Designing a minibinder against UPF0291 protein C805_01341

The binder covers a surface that runs along the helices of its target, the bacterial UPF0291 protein C805_01341, and continues over short strands and loops. Nonpolar side chains line much of this surface, with charged and polar ones among them.

Target sequence: MEQSKIDRINVLAQKSKAEGLTEAEKKEQDLLRKEYIANIRRNLRAQLDSIDVVNPDGTTENLGEKYGNKEAN

The binder has 88 residues and meets the target with three strands, a helix and a loop.

Starting binder sequence: GPKLLFRKTIILLVSDFEEGETYEFTVIVERYEDYTLTFSFKVNGVLRGKLSEIAKSKSEIVKLLNRFLDMAQEAIDKVLNGEADDLN

Predicted starting complex, target first:
């Protein structure tokens, strides 16, 4: 998520406390906050997908869907 | 209990823009000798969620991973909305 969007979330939060938001600003705040959480989820998933765990049989296994749709099939 | 074979820790920062606070999420993945796979997360050092099941197949592993992501997402949403006190 771009820093300018994070900066905008902070500006809107400060404005909301000081004088309140217009309806358009409330919608913008909601969309930006949803984008923020989606980026956190994406980052967490990407880090989890990169993990190779050690199995009891001595093999290693990627935690996520690194090799396409093989786990789904 | 069963022997720990593998542990990985991931740290994420999540902002509560309403209060101007930052919360540290610690995500822990553990693999055990009996094929137990454990996902857990802490918020500011306090354990708030844990899923632990025997998962031998790739399908079982991904299913548990997806369930954990959903649980973690709910906790992250609560922090973003200023509801961090409602975490279990």
């Amino acid at each position: 998520m771009e820093q300018s969007k994070i900066d905008r979330i902070n500006v809107l939060a400060q404005k909301s406390k000081a004088e309140g938001l217009t309806e358009a600003e409330k919608k913008e705040q909601d969309l930006l906050r949803k984008e923020y959480i989606a980026n956190i989820r994406r980052n967490l998933r990407a880090q989890l997908d990169s993990i190779d765990v050690v199995n009891p049989d001595g093999t290693t296994e990627n935690l996520g869907e690194k090799y396409g749709n093989k786990e789904a099939n | 209990g069963p022997k720990l074979l593998f542990r990985k820790t991931i740290i994420l920062l999540v902002s509560d823009f309403e209060e101007g606070e930052t919360y540290e999420f610690t995500v822990i993945v553990e693999r055990y000798e009996d094929y137990t796979l454990t996902f857990s997360f802490k918020v500011n050092g306090v354990l708030r969620g844990k899923l632990s099941e025997i998962a031998k197949s790739k399908s079982e592993i991904v299913k548990l991973l997806n369930r954990f992501l959903d649980m973690a997402q709910e906790a992250i949403d609560k922090v973003l909305n200023g509801e961090a006190d409602d975490l279990n």

Every structure and every effect on binding described here is computed rather than measured. Each design makes one mutation in the incumbent, the best binder so far, and is compared with it. The starting sequence is the first incumbent.

1. Does the design with tryptophan in place of Arg31 bind the target more tightly than the incumbent? No, predicted binding is far weaker. Arg31, on the binder's second strand, hydrogen-bonds to target Asn55. Tryptophan gives up that bond and rests against target Val53, while binder Phe6 loses contact with target Asp52 and Val54. The bulky ring seems both to remove a polar anchor and to disturb nearby packing.

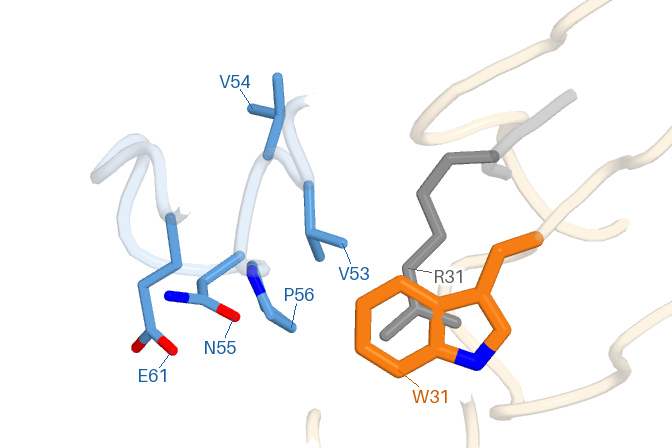
Tryptophan (orange) in place of binder Arg31 (gray), with target Val53, Asn55 and Pro56 among the residues in blue. The close-ups each come from a single predicted structure, whose polar contacts are dashed; the discussion ignores those that don't recur across predictions.

2. What does leucine in place of Lys58 do to complex formation? It is predicted to disfavour it strongly. From the binder's helix, Lys58 hydrogen-bonds to the backbone of target Asn62 and Gly64. The leucine side chain cannot donate such bonds and instead touches target Lys66, and binder Phe6 comes away from the target strand. The lysine probably holds this end of the interface in position.

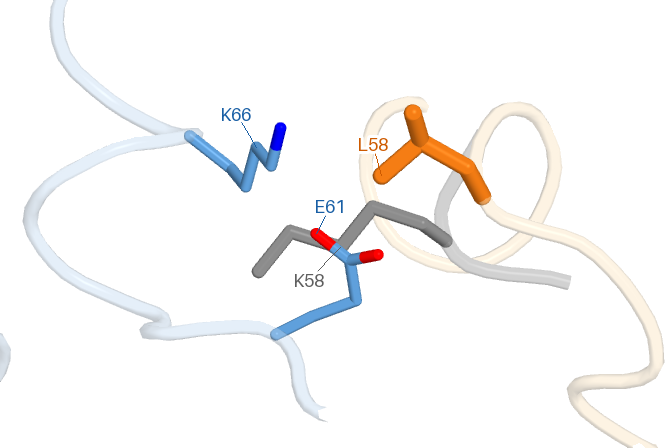
Leucine in place of binder Lys58, with the old binder laid onto the new pose beside target Glu61 and Lys66.

3. Would you expect alanine in place of Ser59 to loosen the binder's hold? No, the modelled hold is about the same. Although this helix position adjoins binder Lys58, neither serine nor alanine makes lasting contact with the target, so removing the hydroxyl costs the interface little. The incumbent stays.

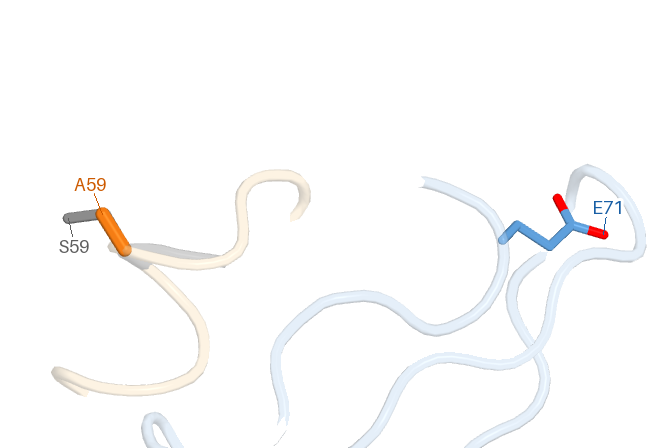
Alanine in place of binder Ser59, shown with target Glu71.

4. Is histidine in place of Phe17 affinity-enhancing, affinity-reducing or affinity-neutral? It is predicted to be neutral. Phe17, in a binder loop, lies against target Ile9, Asn10 and Tyr36. Histidine loses Asn10 but keeps the other contacts, which suggests that a smaller, more polar ring covers this patch adequately. Phenylalanine is retained.

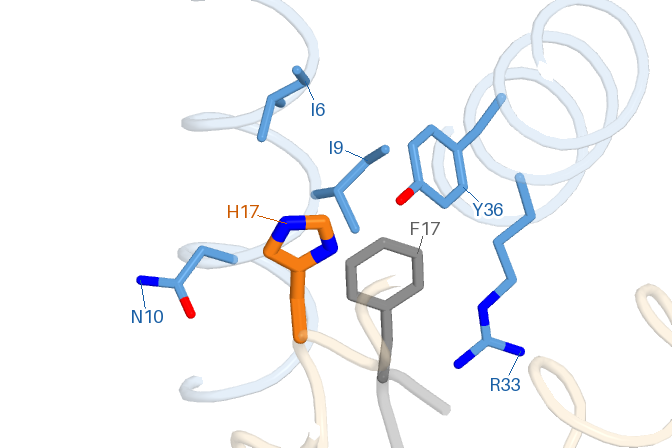
Histidine in place of binder Phe17, near target Ile9, Asn10 and Tyr36.

5. What is the call on aspartate in place of Leu5: keep, cut or indifferent? Cut, because computed binding worsens. Leu5, on the binder's first strand, sits against target Pro56, which aspartate hardly reaches. Binder Tyr35 gains contact with target Asn55, but binder Val14 loses target Ile40. A short, charged side chain is likely a poor partner for the nonpolar proline ring.

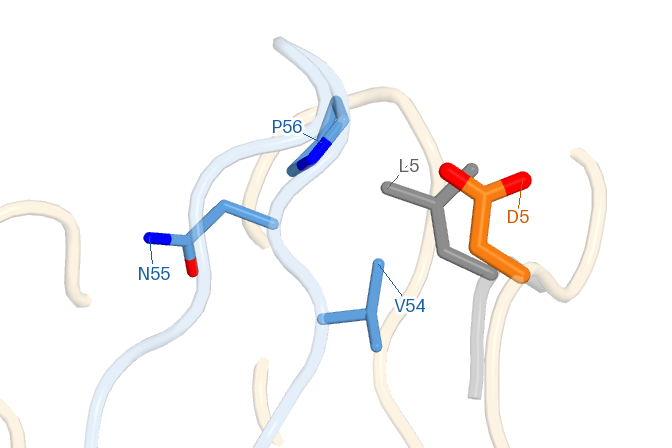
Aspartate in place of binder Leu5, with target Val54, Asn55 and Pro56.

6. Does lysine in place of Asp77 give tighter binding than the incumbent? Yes, binding is predicted to be tighter. Asp77, on the binder's helix, only grazes target Ile37. Lysine settles against it, and binder Gln73 shifts its packing from target Arg41 to the same isoleucine. Binder Ile10 also gains contact with target Leu44. Lysine's longer hydrocarbon stem plausibly covers nonpolar surface that aspartate cannot. This design becomes the incumbent.

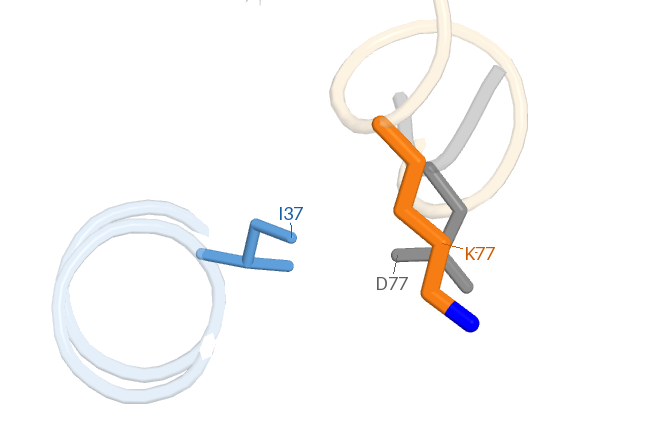
Lysine in place of binder Asp77, beside target Ile37.

7. How should leucine in place of Val27 affect complex formation? It is predicted to leave it essentially unaffected. Either side chain meets target Leu44 from the binder's second strand. Binder Gln73 gains contacts while Ile10, Val14 and Ser15 on the binder's first strand lose some, and these changes may offset each other. Valine stays.

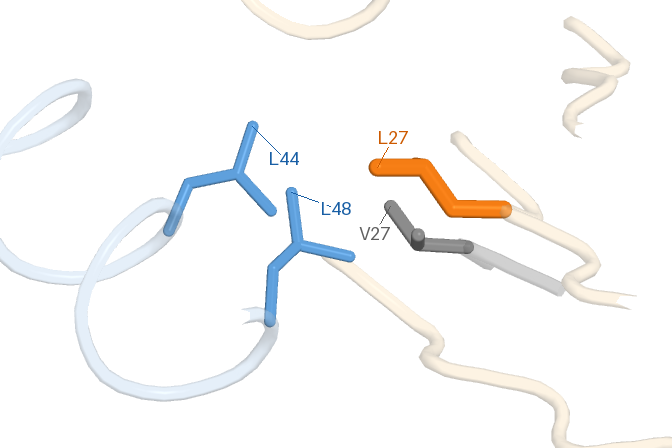
Leucine in place of binder Val27, with target Leu44 and Leu48.

8. Would you expect proline in place of Arg31 to loosen the hold on the target? Yes, the predicted hold loosens greatly. The hydrogen bond to target Asn55 disappears, and proline merely brushes target Val54. The binder shifts, giving its Lys58 new partners but pulling its Leu5 off target Pro56. Proline may distort the strand, though the similar outcome with tryptophan points to the lost arginine as a shared cause.

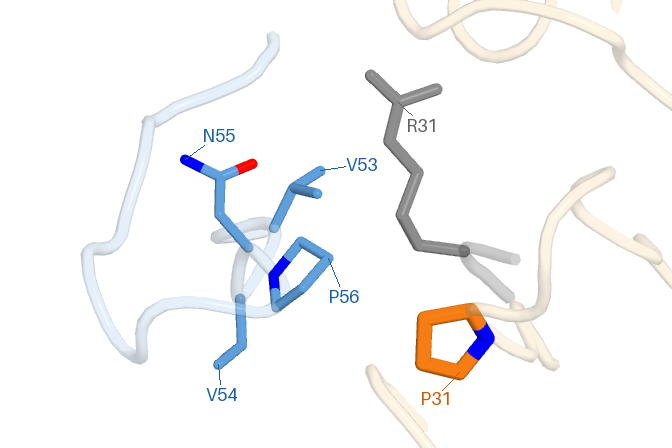
Proline in place of binder Arg31, with target Val53 through Pro56.

9. Does tryptophan in place of Phe17 enhance affinity, reduce it or leave it alone? The computed effect is neutral. The larger ring keeps target Tyr36 and trades target Ile9 for Arg33 and Ile37, while binder Lys77 loses its own contact with that Ile37. The extra bulk appears to redistribute packing without improving it, and the incumbent stands.

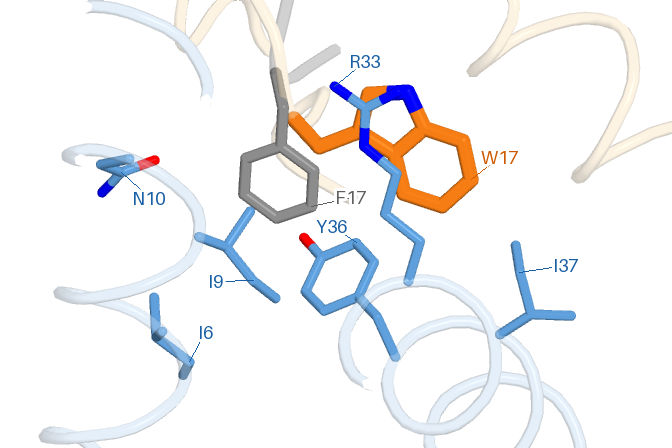
Tryptophan in place of binder Phe17, with target Ile9, Arg33, Tyr36 and Ile37.

10. Keep, cut or indifferent: isoleucine in place of Glu33? Cut, since predicted binding is far worse. Glu33, in a binder loop, has only a glancing contact with target Pro56, and isoleucine finds no steady partner. Yet the binder moves, separating its Leu5 from target Pro56 and its Phe6 from target Asp52 and Val53. The glutamate's own contacts do not explain so large an effect; perhaps a branched, nonpolar residue reshapes the loop.

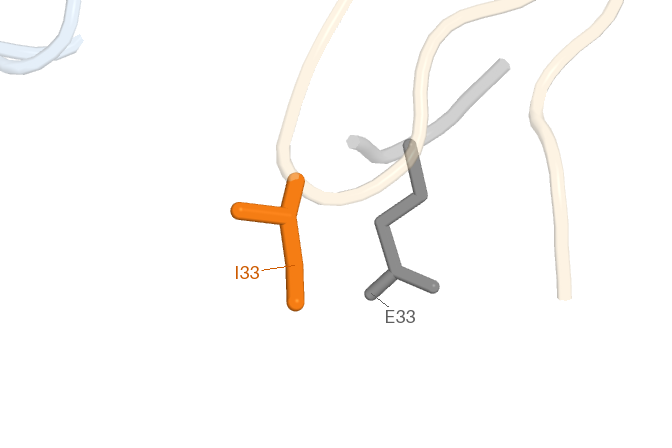
Isoleucine in place of binder Glu33, with the old binder laid onto the new pose and no target residue near enough to draw.

11. With proline in place of Val29, does the design bind more tightly than the incumbent? No, it is predicted to bind far more weakly. Val29, on the binder's second strand, lightly touches target Leu48, Ile51 and Leu63. The proline variant cannot be placed reliably on the target, so its contacts are unknown. Proline lacks the backbone hydrogen used in strand pairing and may disrupt the binder's sheet.

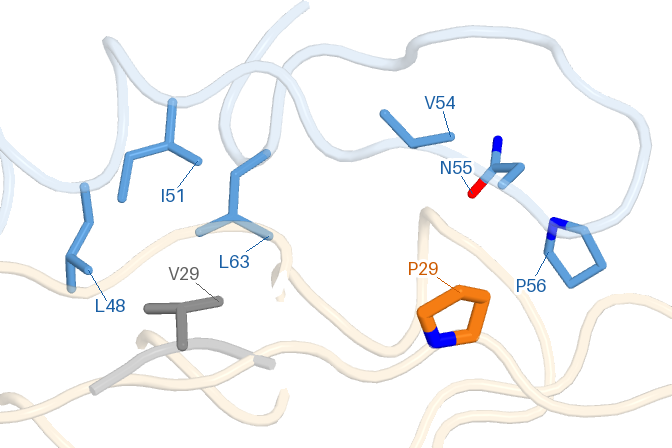
Proline in place of binder Val29, laid onto the earlier design's pose near target Leu48, Ile51 and Leu63.

12. What outcome would you predict for complex formation with tryptophan in place of Gln73? It is computed to be disfavoured. Gln73, on the binder's helix, touches target Ile37 and hydrogen-bonds to target Arg41. Tryptophan leans on both but loses the bond, and binder Ile10 parts from target Leu44. Added nonpolar contact apparently does not repay those losses.

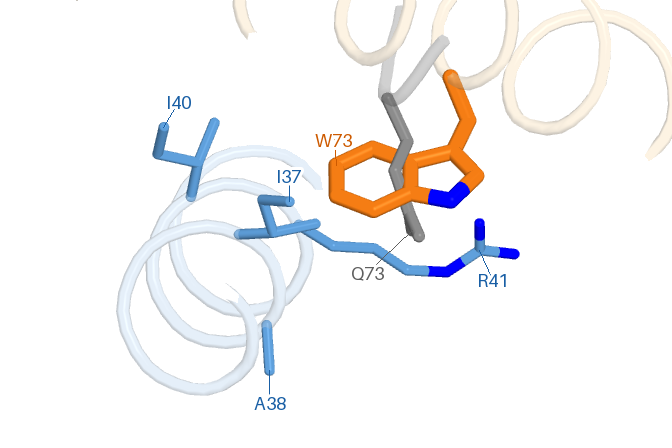
Tryptophan in place of binder Gln73, with target Ile37, Ala38, Ile40 and Arg41.

13. Should proline in place of Leu69 loosen the binder's hold? No, the predicted hold is essentially unchanged. Leu69, on the binder's helix, contacts target Leu44, Arg45 and Leu48. Proline instead meets target Arg41, with a backbone hydrogen bond, while binder Val29 and Phe39 pick up target Ile51 and Leu48, respectively. These gains may compensate, although the tolerance is surprising because proline usually strains a helix. Leucine is retained.

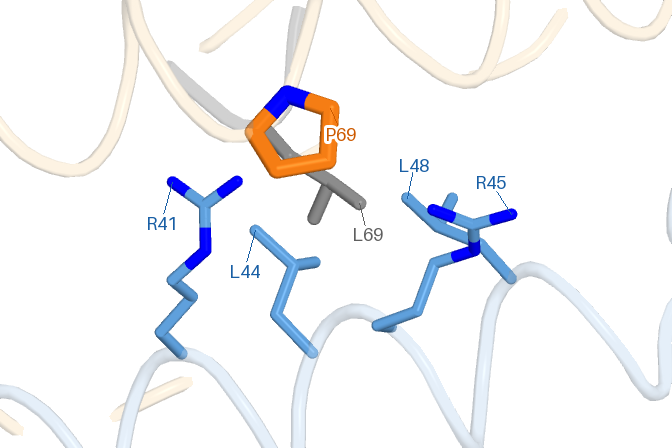
Proline in place of binder Leu69, with target Arg41, Leu44, Arg45 and Leu48.

14. How would you categorise lysine in place of Leu65: affinity-enhancing, reducing or neutral? It is predicted to enhance affinity. Leu65, on the binder's helix, rests on target Arg45 and Leu48. Lysine keeps the Leu48 contact, forms a salt bridge with target Asp49, and both touches target Leu63 and hydrogen-bonds to its backbone. Binder Val29, Phe39 and Lys58 also gain contacts. Together these seem to outweigh bringing a positive charge near target Arg45. The new incumbent carries Lys65 and Lys77.

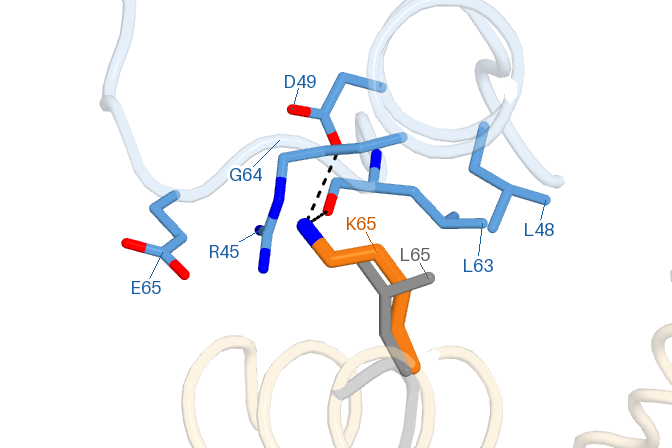
Lysine in place of binder Leu65, with target Arg45, Leu48, Asp49 and Leu63.

15. What is your call on valine in place of Leu80: keep, cut or indifferent? Keep, because modelled binding improves. Near the end of the binder's helix, Leu80 contacts target Arg33 and Ile37. Valine retains both and adds target Tyr36, while binder Glu18 gains packing against target Arg33 and binder Ile76 against target Ile37. The shorter side chain may let the surfaces sit closer. Val80 joins both lysines in the incumbent.

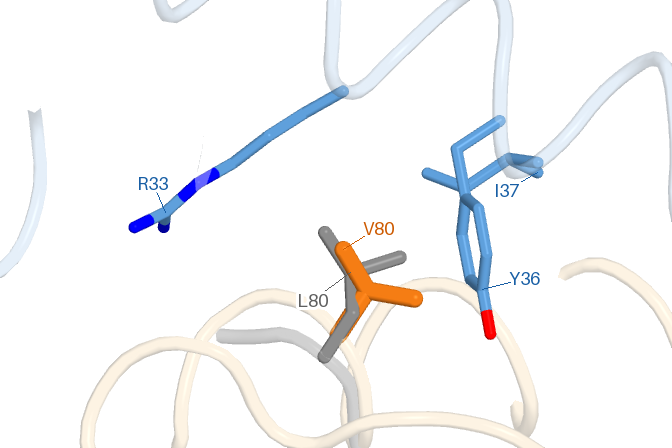
Valine in place of binder Leu80, with target Arg33, Tyr36 and Ile37.

16. Does aspartate in place of Asn44 make binding tighter than in the incumbent? No, predicted binding is essentially unchanged. Neither residue keeps contact with the target from this binder loop, so the new charge has no evident partner to attract or repel. Asparagine stays.

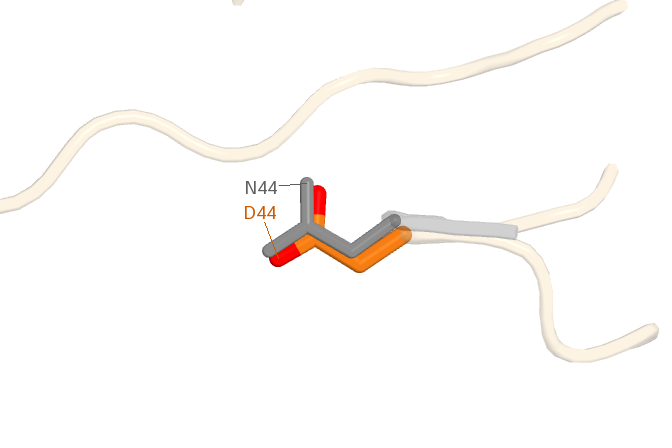
Aspartate in place of binder Asn44, with no target residue close enough to show.

17. What effect on complex formation follows from aspartate in place of Tyr35? Essentially none is predicted. Both residues touch target Pro56 from the binder's third strand. Binder Val29 and Arg31 lose packing against target Ile51 and Val53, respectively, at no clear cost. The aromatic ring seems dispensable here, but the incumbent keeps it.

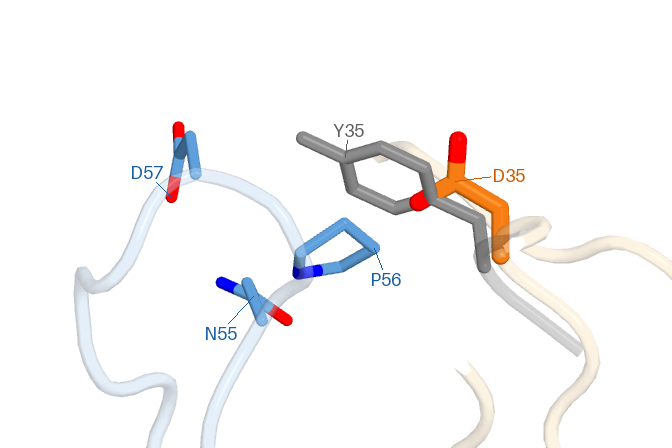
Aspartate in place of binder Tyr35, with target Asn55, Pro56 and Asp57.

The best overall is design 15, with lysine in place of Leu65, lysine in place of Asp77 and valine in place of Leu80. It is predicted to bind far better than the starting sequence, and its interface is modelled with confidence.

Final binder sequence: GPKLLFRKTIILLVSDFEEGETYEFTVIVERYEDYTLTFSFKVNGVLRGKLSEIAKSKSEIVKLKNRFLDMAQEAIKKVVNGEADDLN

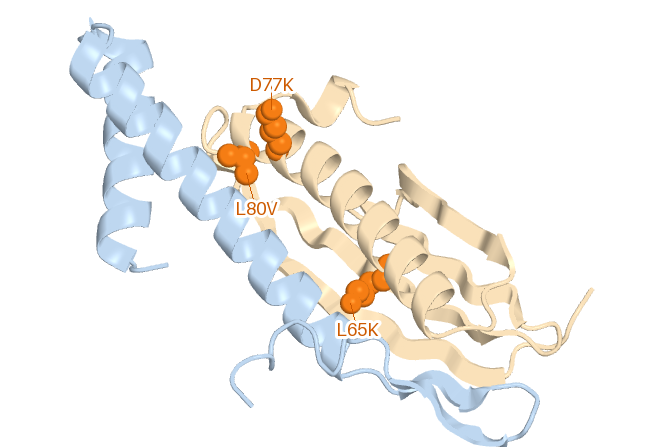
The whole final complex, with the target pale blue, the binder pale orange and the side chains that differ from the start as orange spheres.

Against this target, the predictions favour a nonpolar centre secured by polar anchors. Binder Ile10, Leu12, Val27, Phe39 and Leu69 cover target Leu44 and Leu48, while binder Leu5 and Phe6 cover the target stretch from Ile51 to Pro56. The favoured anchors are long side chains able to donate hydrogen bonds: binder Arg31 to target Asn55, binder Lys58 to the backbone of target Asn62 and Gly64, and binder Gln73 to target Arg41. Along the binder's helix, the predictions also prefer lysine at 65 to pair with target Asp49, lysine at 77 to reach target Ile37, and a compact nonpolar residue at 80.

They disfavour exchanging the anchors at binder positions 31, 58 and 73 for nonpolar side chains, and they penalise aspartate at 5, isoleucine at 33 and proline at 29 or 31. Positions 29 and 33 suggest that a residue can matter even with little target contact. Binder positions 17, 27, 35, 44, 59 and 69 accept the mutations tried with little predicted change.